Researcher: The target is a chemoreceptor zinc-binding domain-containing protein from Betaproteobacteria.

Target sequence: MAFGLLARFFGVGASPKKEMVSHIAKIVNTVDIDMAIASHENWKYRLQAFLDGRSTEKFVAEEICFDDRCDLGKWIHGAGKAKLGNFPGFTALQGHHKMFHYAASNVVALAQAGKTEEANKMLDVQFTQQSAEVVRDLRMLKALAEEAADE

Starting binder: MSSRYVEALQRALRELEEIVASGGSLSRAARQEIDYLRREAERAARSPPDPQHRIFYVFAAHELEQIADDTDDPRLRELARGMAEQLRRDLR

Co-folded model of the target and the binder:
């Protein structure tokens, strides 16, 4: 049950000590994982509404591109990187989250340039793929934190 | 944004990779960021100008500042920050 999570986060063949897993869980608990999941899942609805002309939000594509301004991004580039930055599972989260913001920015940029078909494809393909990866990575972190708390 | 500019960025990214490979001080995440930037610069060099080119340059400048902020290697910091400033100037 826990072996897949350990391999995904620590790397194939890793056998971390119980104390290390508990320490990592404490670091993971410095960010609200449930809120991060909900916030990043909500982006698809916000972008879809924007493409459908149902949104009053004023999106600036260049601002969306910045992966270090949301609460998750601040954690990734702060406490997360400082403590977890060498683990494969953290590196994967960082990369997926960065590409999430990049894809979201391109959806907006394409739409604002009148390239509606390309914007819809970016949302449905590239953005959706990165969003699923971010949510999967966050669920892995949540599971690690829950496992340590189950003592 | 000219293809010559993209080619200059590709050259600078290769130099960054060489510094990282020789020094070994940069994190795995930052190495992945440099590798990603190189691949996207190659794609951009082969594409006609489009709205995604502007977003790529904004993205690349931001990534380079993150690399500069994260590294303790002054060669990498100076190179990455200089590249980011050049990209921002050209976006203006």
């Amino acid at each position: 049950m826990a072996f897949g999570l350990l391999a995904r986060f620590f790397g194939v063949g890793a056998s971390p000590k119980k104390e290390m897993v508990s320490h990592i869980a404490k670091i993971v608990n410095t960010v609200d994982i449930d809120m991060a999941i909900a916030s990043h899942e909500n982006w698809k609805y916000r972008l879809q509404a924007f493409l459908d002309g149902r949104s009053t939000e004023k999106f600036v594509a260049e601002e969306i591109c910045f992966d270090d301004r949301c609460d998750l991004g601040k954690w990734i580039h702060g406490a997360g990187k400082a403590k977890l930055g060498n683990f494969p599972g953290f590196t994967a989260l960082q990369g997926h989250h960065k590409m999430f913001h990049y894809a979201a920015s391109n959806v907006v940029a394409l739409a604002q340039a009148g390239k509606t078909e390309e914007a819809n494809k970016m949302l449905d393909v590239q953005f959706t793929q990165q969003s699923a990866e971010v949510v999967r990575d966050l669920r892995m972190l949540k599971a690690l934190a829950e496992e340590a708390a189950d003592e | 944004m000219s293809s010559r500019y993209v080619e200059a960025l590709q050259r600078a990214l290769r130099e960054l990779e060489e510094i990282v490979a020789s020094g070994g001080s940069l994190s795995r995440a930052a190495r992945q960021e440099i590798d990603y930037l190189r691949r996207e610069a190659e794609r951009a060099a082969r594409s006609p100008p489009d709205p995604q080119h502007r977003i790529f340059y904004v993205f690349a400048a931001h990534e380079l500042e993150q690399i500069a902020d994260d590294t303790d290697d002054p060669r990498l910091r100076e190179l990455a920050r200089g590249m980011a400033e050049q990209l921002r100037r050209d976006l203006r």

Modeller: All the structures and outcomes here are model predictions, untested by experiment.

Researcher: What happens with leucine in place of the binder's Phe59?

Modeller: The calculation strongly disfavors it. Phe59, on the third helix, rests against the target's Cys65, Lys98 and Tyr102. With leucine, no reliable bound arrangement emerges, which suggests that this site needs the broad aromatic ring.

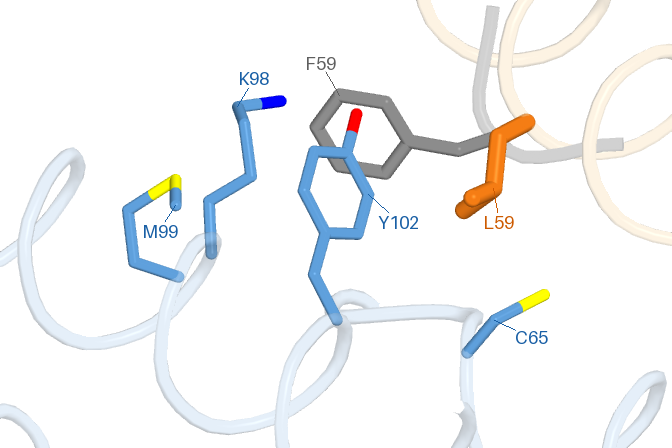
Leucine in place of Phe59 near the target's Cys65, Lys98, Met99 and Tyr102, with the old side chain gray, the new one orange and target residues blue. In every panel, a dashed line is a polar contact in that particular model; the text follows the consensus of the predictions, so the two can differ.

Researcher: And phenylalanine in place of Tyr36, on the binder's second helix?

Modeller: This is favored and becomes the running best. Either ring lies against the target's Met99 and Tyr102. The contacts don't explain the gain, though this largely nonpolar patch may prefer a ring without a hydroxyl.

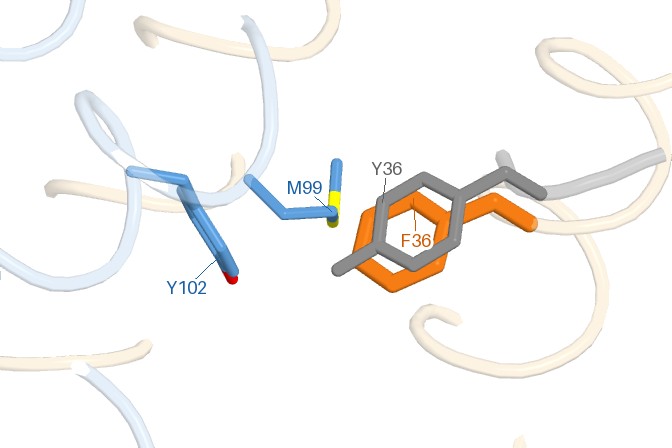
Phenylalanine in place of Tyr36, beside the target's Met99 and Tyr102.

Researcher: What about isoleucine in place of Val58, with arginine in place of Phe59?

Modeller: The pair is disfavored and dropped. Isoleucine keeps valine's contacts with the target's Glu62 and Phe66. Arginine trades the target's Met99 for Cys65, stays against Tyr102, and hydrogen-bonds to that residue's backbone, Ser105 and Asn106. Those bonds may not repay burying a charge and losing the ring, but either replacement could be responsible.

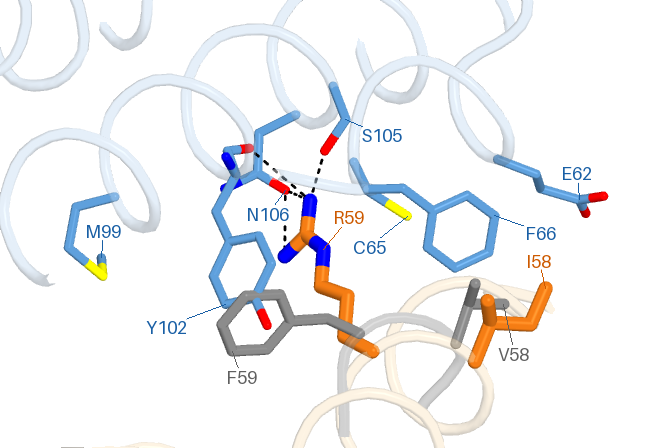
Isoleucine in place of Val58 and arginine in place of Phe59, with target residues including Glu62, Phe66 and Tyr102.

Researcher: Lysine in place of Arg54 and leucine in place of Ile55, both on the third helix?

Modeller: The calculation is indifferent, so the running best stands. Lysine loses arginine's salt bridge to the target's Glu62. Leucine keeps the target's Ala61, Glu62 and Asn106, and exchanges Tyr102 and Ala109 for Cys65 and Ser105. This patch seems to accommodate either branched hydrophobic shape.

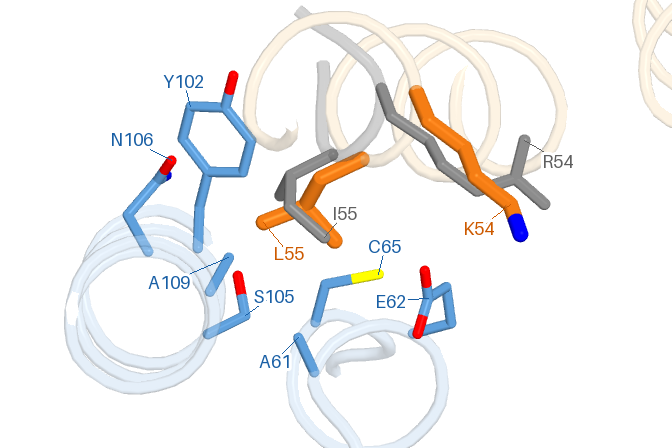
Lysine in place of Arg54 and leucine in place of Ile55, with target residues including Ala61, Glu62 and Asn106.

Researcher: On the second helix, how about valine in place of Ala29 and tyrosine in place of Glu33?

Modeller: That design is disfavored and set aside. Valine settles against the target's Thr91, which alanine only grazes. Tyrosine retains glutamate's contact with the target's Lys98, and also touches Gly95 and hydrogen-bonds to its backbone. The added contacts leave the setback unexplained.

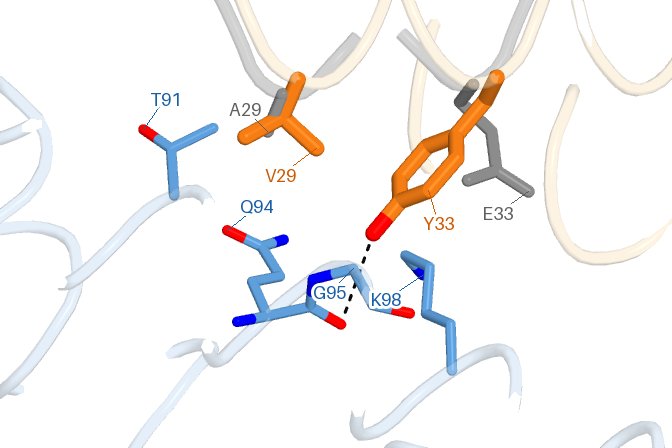
Valine in place of Ala29 and tyrosine in place of Glu33, near the target's Thr91, Gln94, Gly95 and Lys98.

Researcher: Glycine in place of Asp50, in the loop before the third helix?

Modeller: The calculation favors it, making this the running best. Neither residue has a lasting target contact. Elsewhere, the binder's Gln32 gains a hydrogen bond to the backbone of the target's Thr91, while the binder's Glu40 and Val58 meet the target's Tyr102 and Cys65, respectively. Glycine's flexibility may let the helices seat differently.

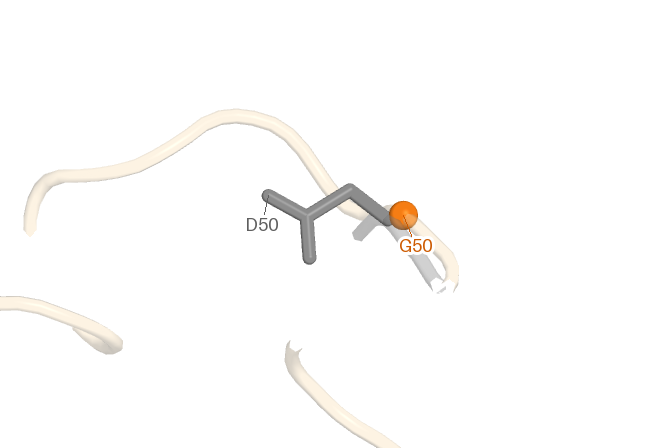
Glycine in place of Asp50, with no target residue close enough to draw.

Researcher: Then threonine in place of Glu33, with leucine in place of Gln52?

Modeller: Together they are favored, and both join the running best. Threonine hardly reaches the target's Lys98, which glutamate touches. Leucine, early in the third helix, keeps glutamine's contact with the target's Leu110 and adds Asn106, although the binder's Gln32 and Pro51 lose contacts. Pairing leucines plausibly buries nonpolar surface, but neither replacement can be credited alone.

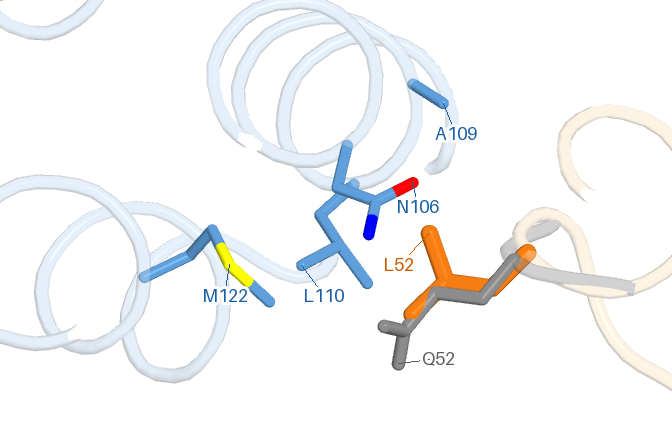
Leucine in place of Gln52, near the target's Asn106, Ala109, Leu110 and Met122.

Researcher: On the first helix, alanine in place of both Tyr5 and Arg11?

Modeller: They are neither favored nor disfavored, and aren't kept. Neither position engages the target consistently, before or after.

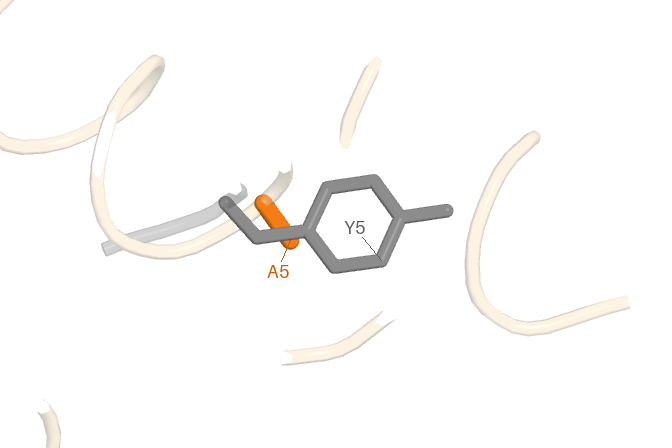
Alanine in place of Tyr5, with no target residue within drawing range.

Researcher: Alanine in place of Tyr5 again, now with glutamate in place of Arg28?

Modeller: The calculation has no real preference, so nothing is adopted. Position 5 stays off the interface. On the second helix, glutamate leans on the target's Thr91 just as arginine does, suggesting that charge matters little there.

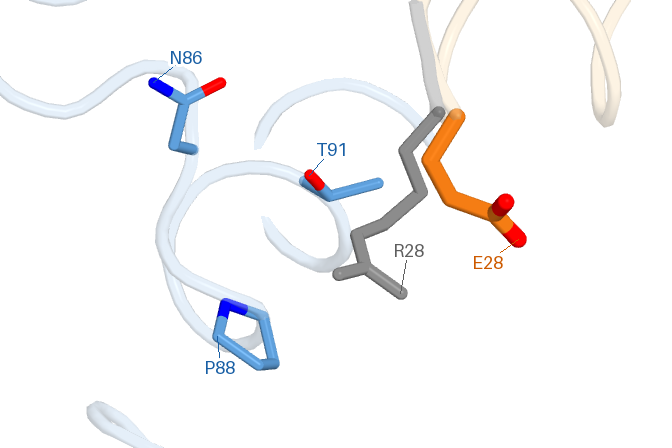
Glutamate in place of Arg28, near the target's Asn86, Pro88 and Thr91.

Researcher: What does lysine in place of Arg54 do alone?

Modeller: It comes out about level, and arginine stays. This time both side chains touch the target's Glu62 and form a salt bridge with it, so either positive charge appears to serve.

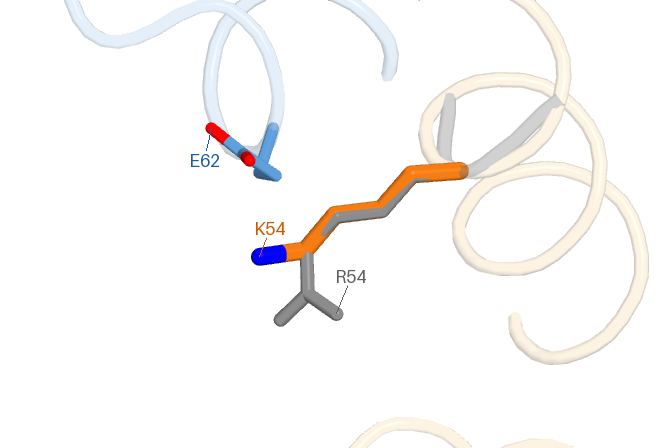
Lysine in place of Arg54, beside the target's Glu62.

Researcher: And aspartate in place of Phe56, on the third helix?

Modeller: It is heavily disfavored and discarded. Phenylalanine only brushes the target's Tyr102. Aspartate hydrogen-bonds to it, but the binder's Glu40 loses both its hydrogen bond and its packing there. A second acid may displace Glu40, or the ring may help support the binder's own fold.

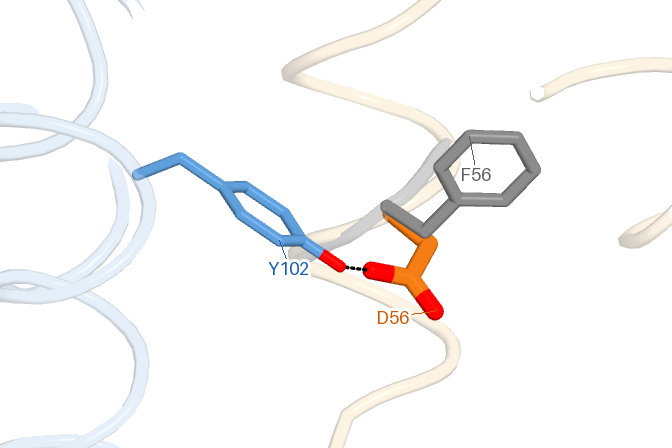
Aspartate in place of Phe56, beside the target's Tyr102.

Researcher: Tyrosine in place of Leu52, plus glutamine in place of Phe59?

Modeller: The calculation disfavors this by a wide margin, and the running best holds. Tyrosine gives up leucine's fit against the target's Asn106 and Leu110, merely skimming Tyr102 and Asn106. Glutamine keeps the target's Tyr102 but loses Cys65. Both replacements thin the nonpolar contact, so both may contribute.

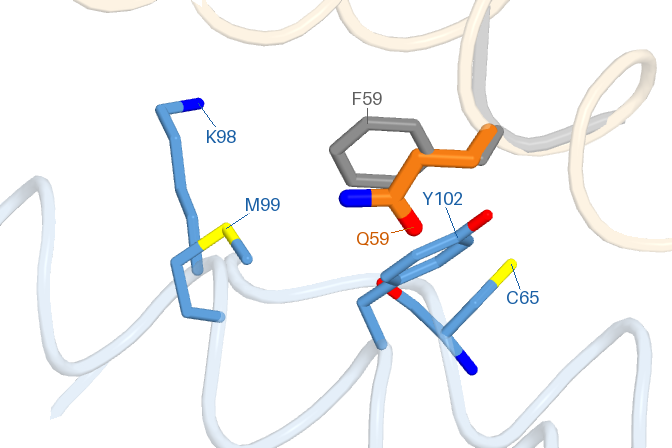
Glutamine in place of Phe59, near the target's Cys65, Lys98, Met99 and Tyr102.

Researcher: Aspartate in place of Glu42, on the second helix?

Modeller: The result is essentially unchanged, and glutamate remains. Neither acid makes a persistent contact with the target.

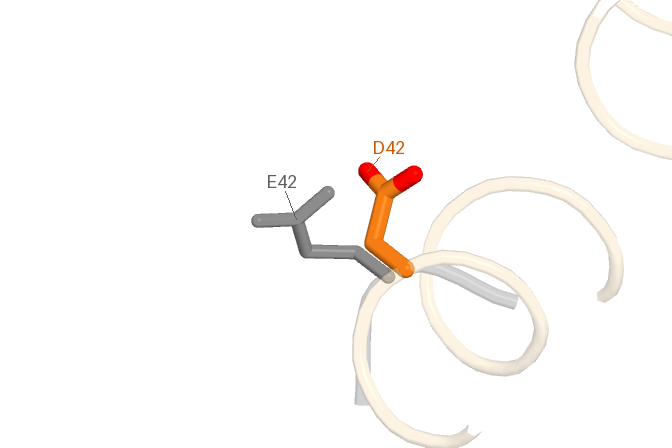
Aspartate in place of Glu42, with no target residue near enough to show.

Researcher: How about glutamate in place of Leu52 and tyrosine in place of Phe56?

Modeller: This pair is strongly disfavored and left behind. Glutamate still touches the target's Leu110, but loses Asn106 and sits near the target's Glu118, where like charges could repel. Tyrosine, like phenylalanine, scarcely meets the target's Tyr102, while the binder's Glu40 loses its packing there. The charge clash is a plausible cause, though the added hydroxyl may also matter.

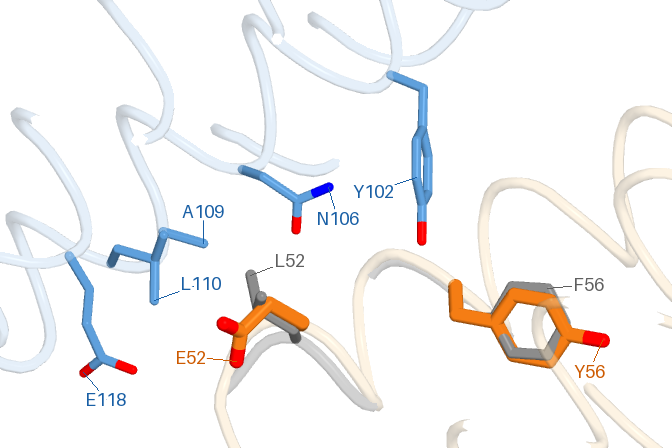
Glutamate in place of Leu52 and tyrosine in place of Phe56, with target residues including Tyr102, Leu110 and Glu118.

Researcher: Tyrosine in place of Phe36, with aspartate in place of Glu40?

Modeller: The calculation disfavors them, so neither is kept. The ring still meets the target's Met99 and Tyr102, and the shorter acid still touches and hydrogen-bonds to Tyr102. The contacts offer no explanation, but the result agrees with the earlier preference for phenylalanine at 36.

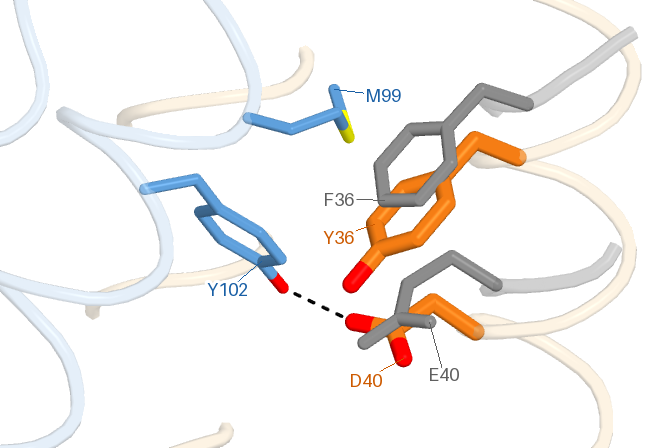
Tyrosine in place of Phe36 and aspartate in place of Glu40, beside the target's Met99 and Tyr102.

Researcher: Which design is best overall?

Modeller: The one carrying Thr33, Phe36, Gly50 and Leu52. It is strongly favored over the start, and its interface is predicted with confidence.

Final binder: MSSRYVEALQRALRELEEIVASGGSLSRAARQTIDFLRREAERAARSPPGPLHRIFYVFAAHELEQIADDTDDPRLRELARGMAEQLRRDLR

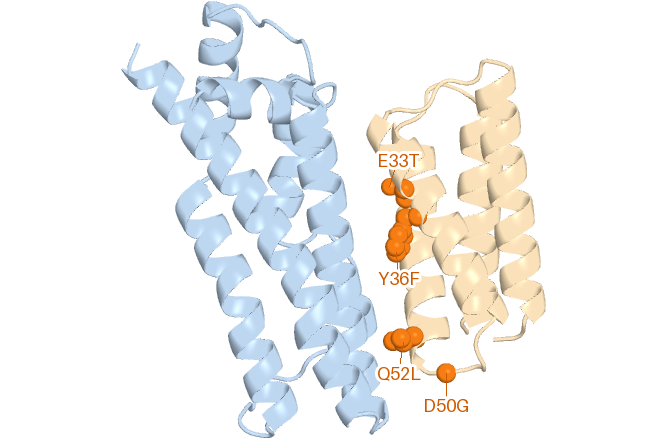
The final complex, with the target pale blue, the binder pale orange and side chains that differ from the start as orange spheres.

Researcher: What does this target want from a binder?

Modeller: The predictions favor a nonpolar center around the target's Tyr102, with binder phenylalanines at 36 and 59 and a branched hydrophobic residue at 55. They also favor keeping Phe56, a glycine at loop position 50, and leucine at 52 against the target's Leu110, though that gain comes jointly with Thr33.

Polar contacts surround this center. The binder's Glu40 meets the target's Tyr102, and arginine or lysine at 54 pairs with Glu62. The binder's His62, Glu63, Gln66 and Asp70, never varied here, reach the target's Asp68, Lys98, Asp67 and Lys81, respectively.

The predictions argue against replacing the ring at 59, restoring the hydroxyl at 36, or putting an acid at 56 or, less certainly, at 52. Extra hydrogen bonds do not appear to compensate for lost phenylalanines.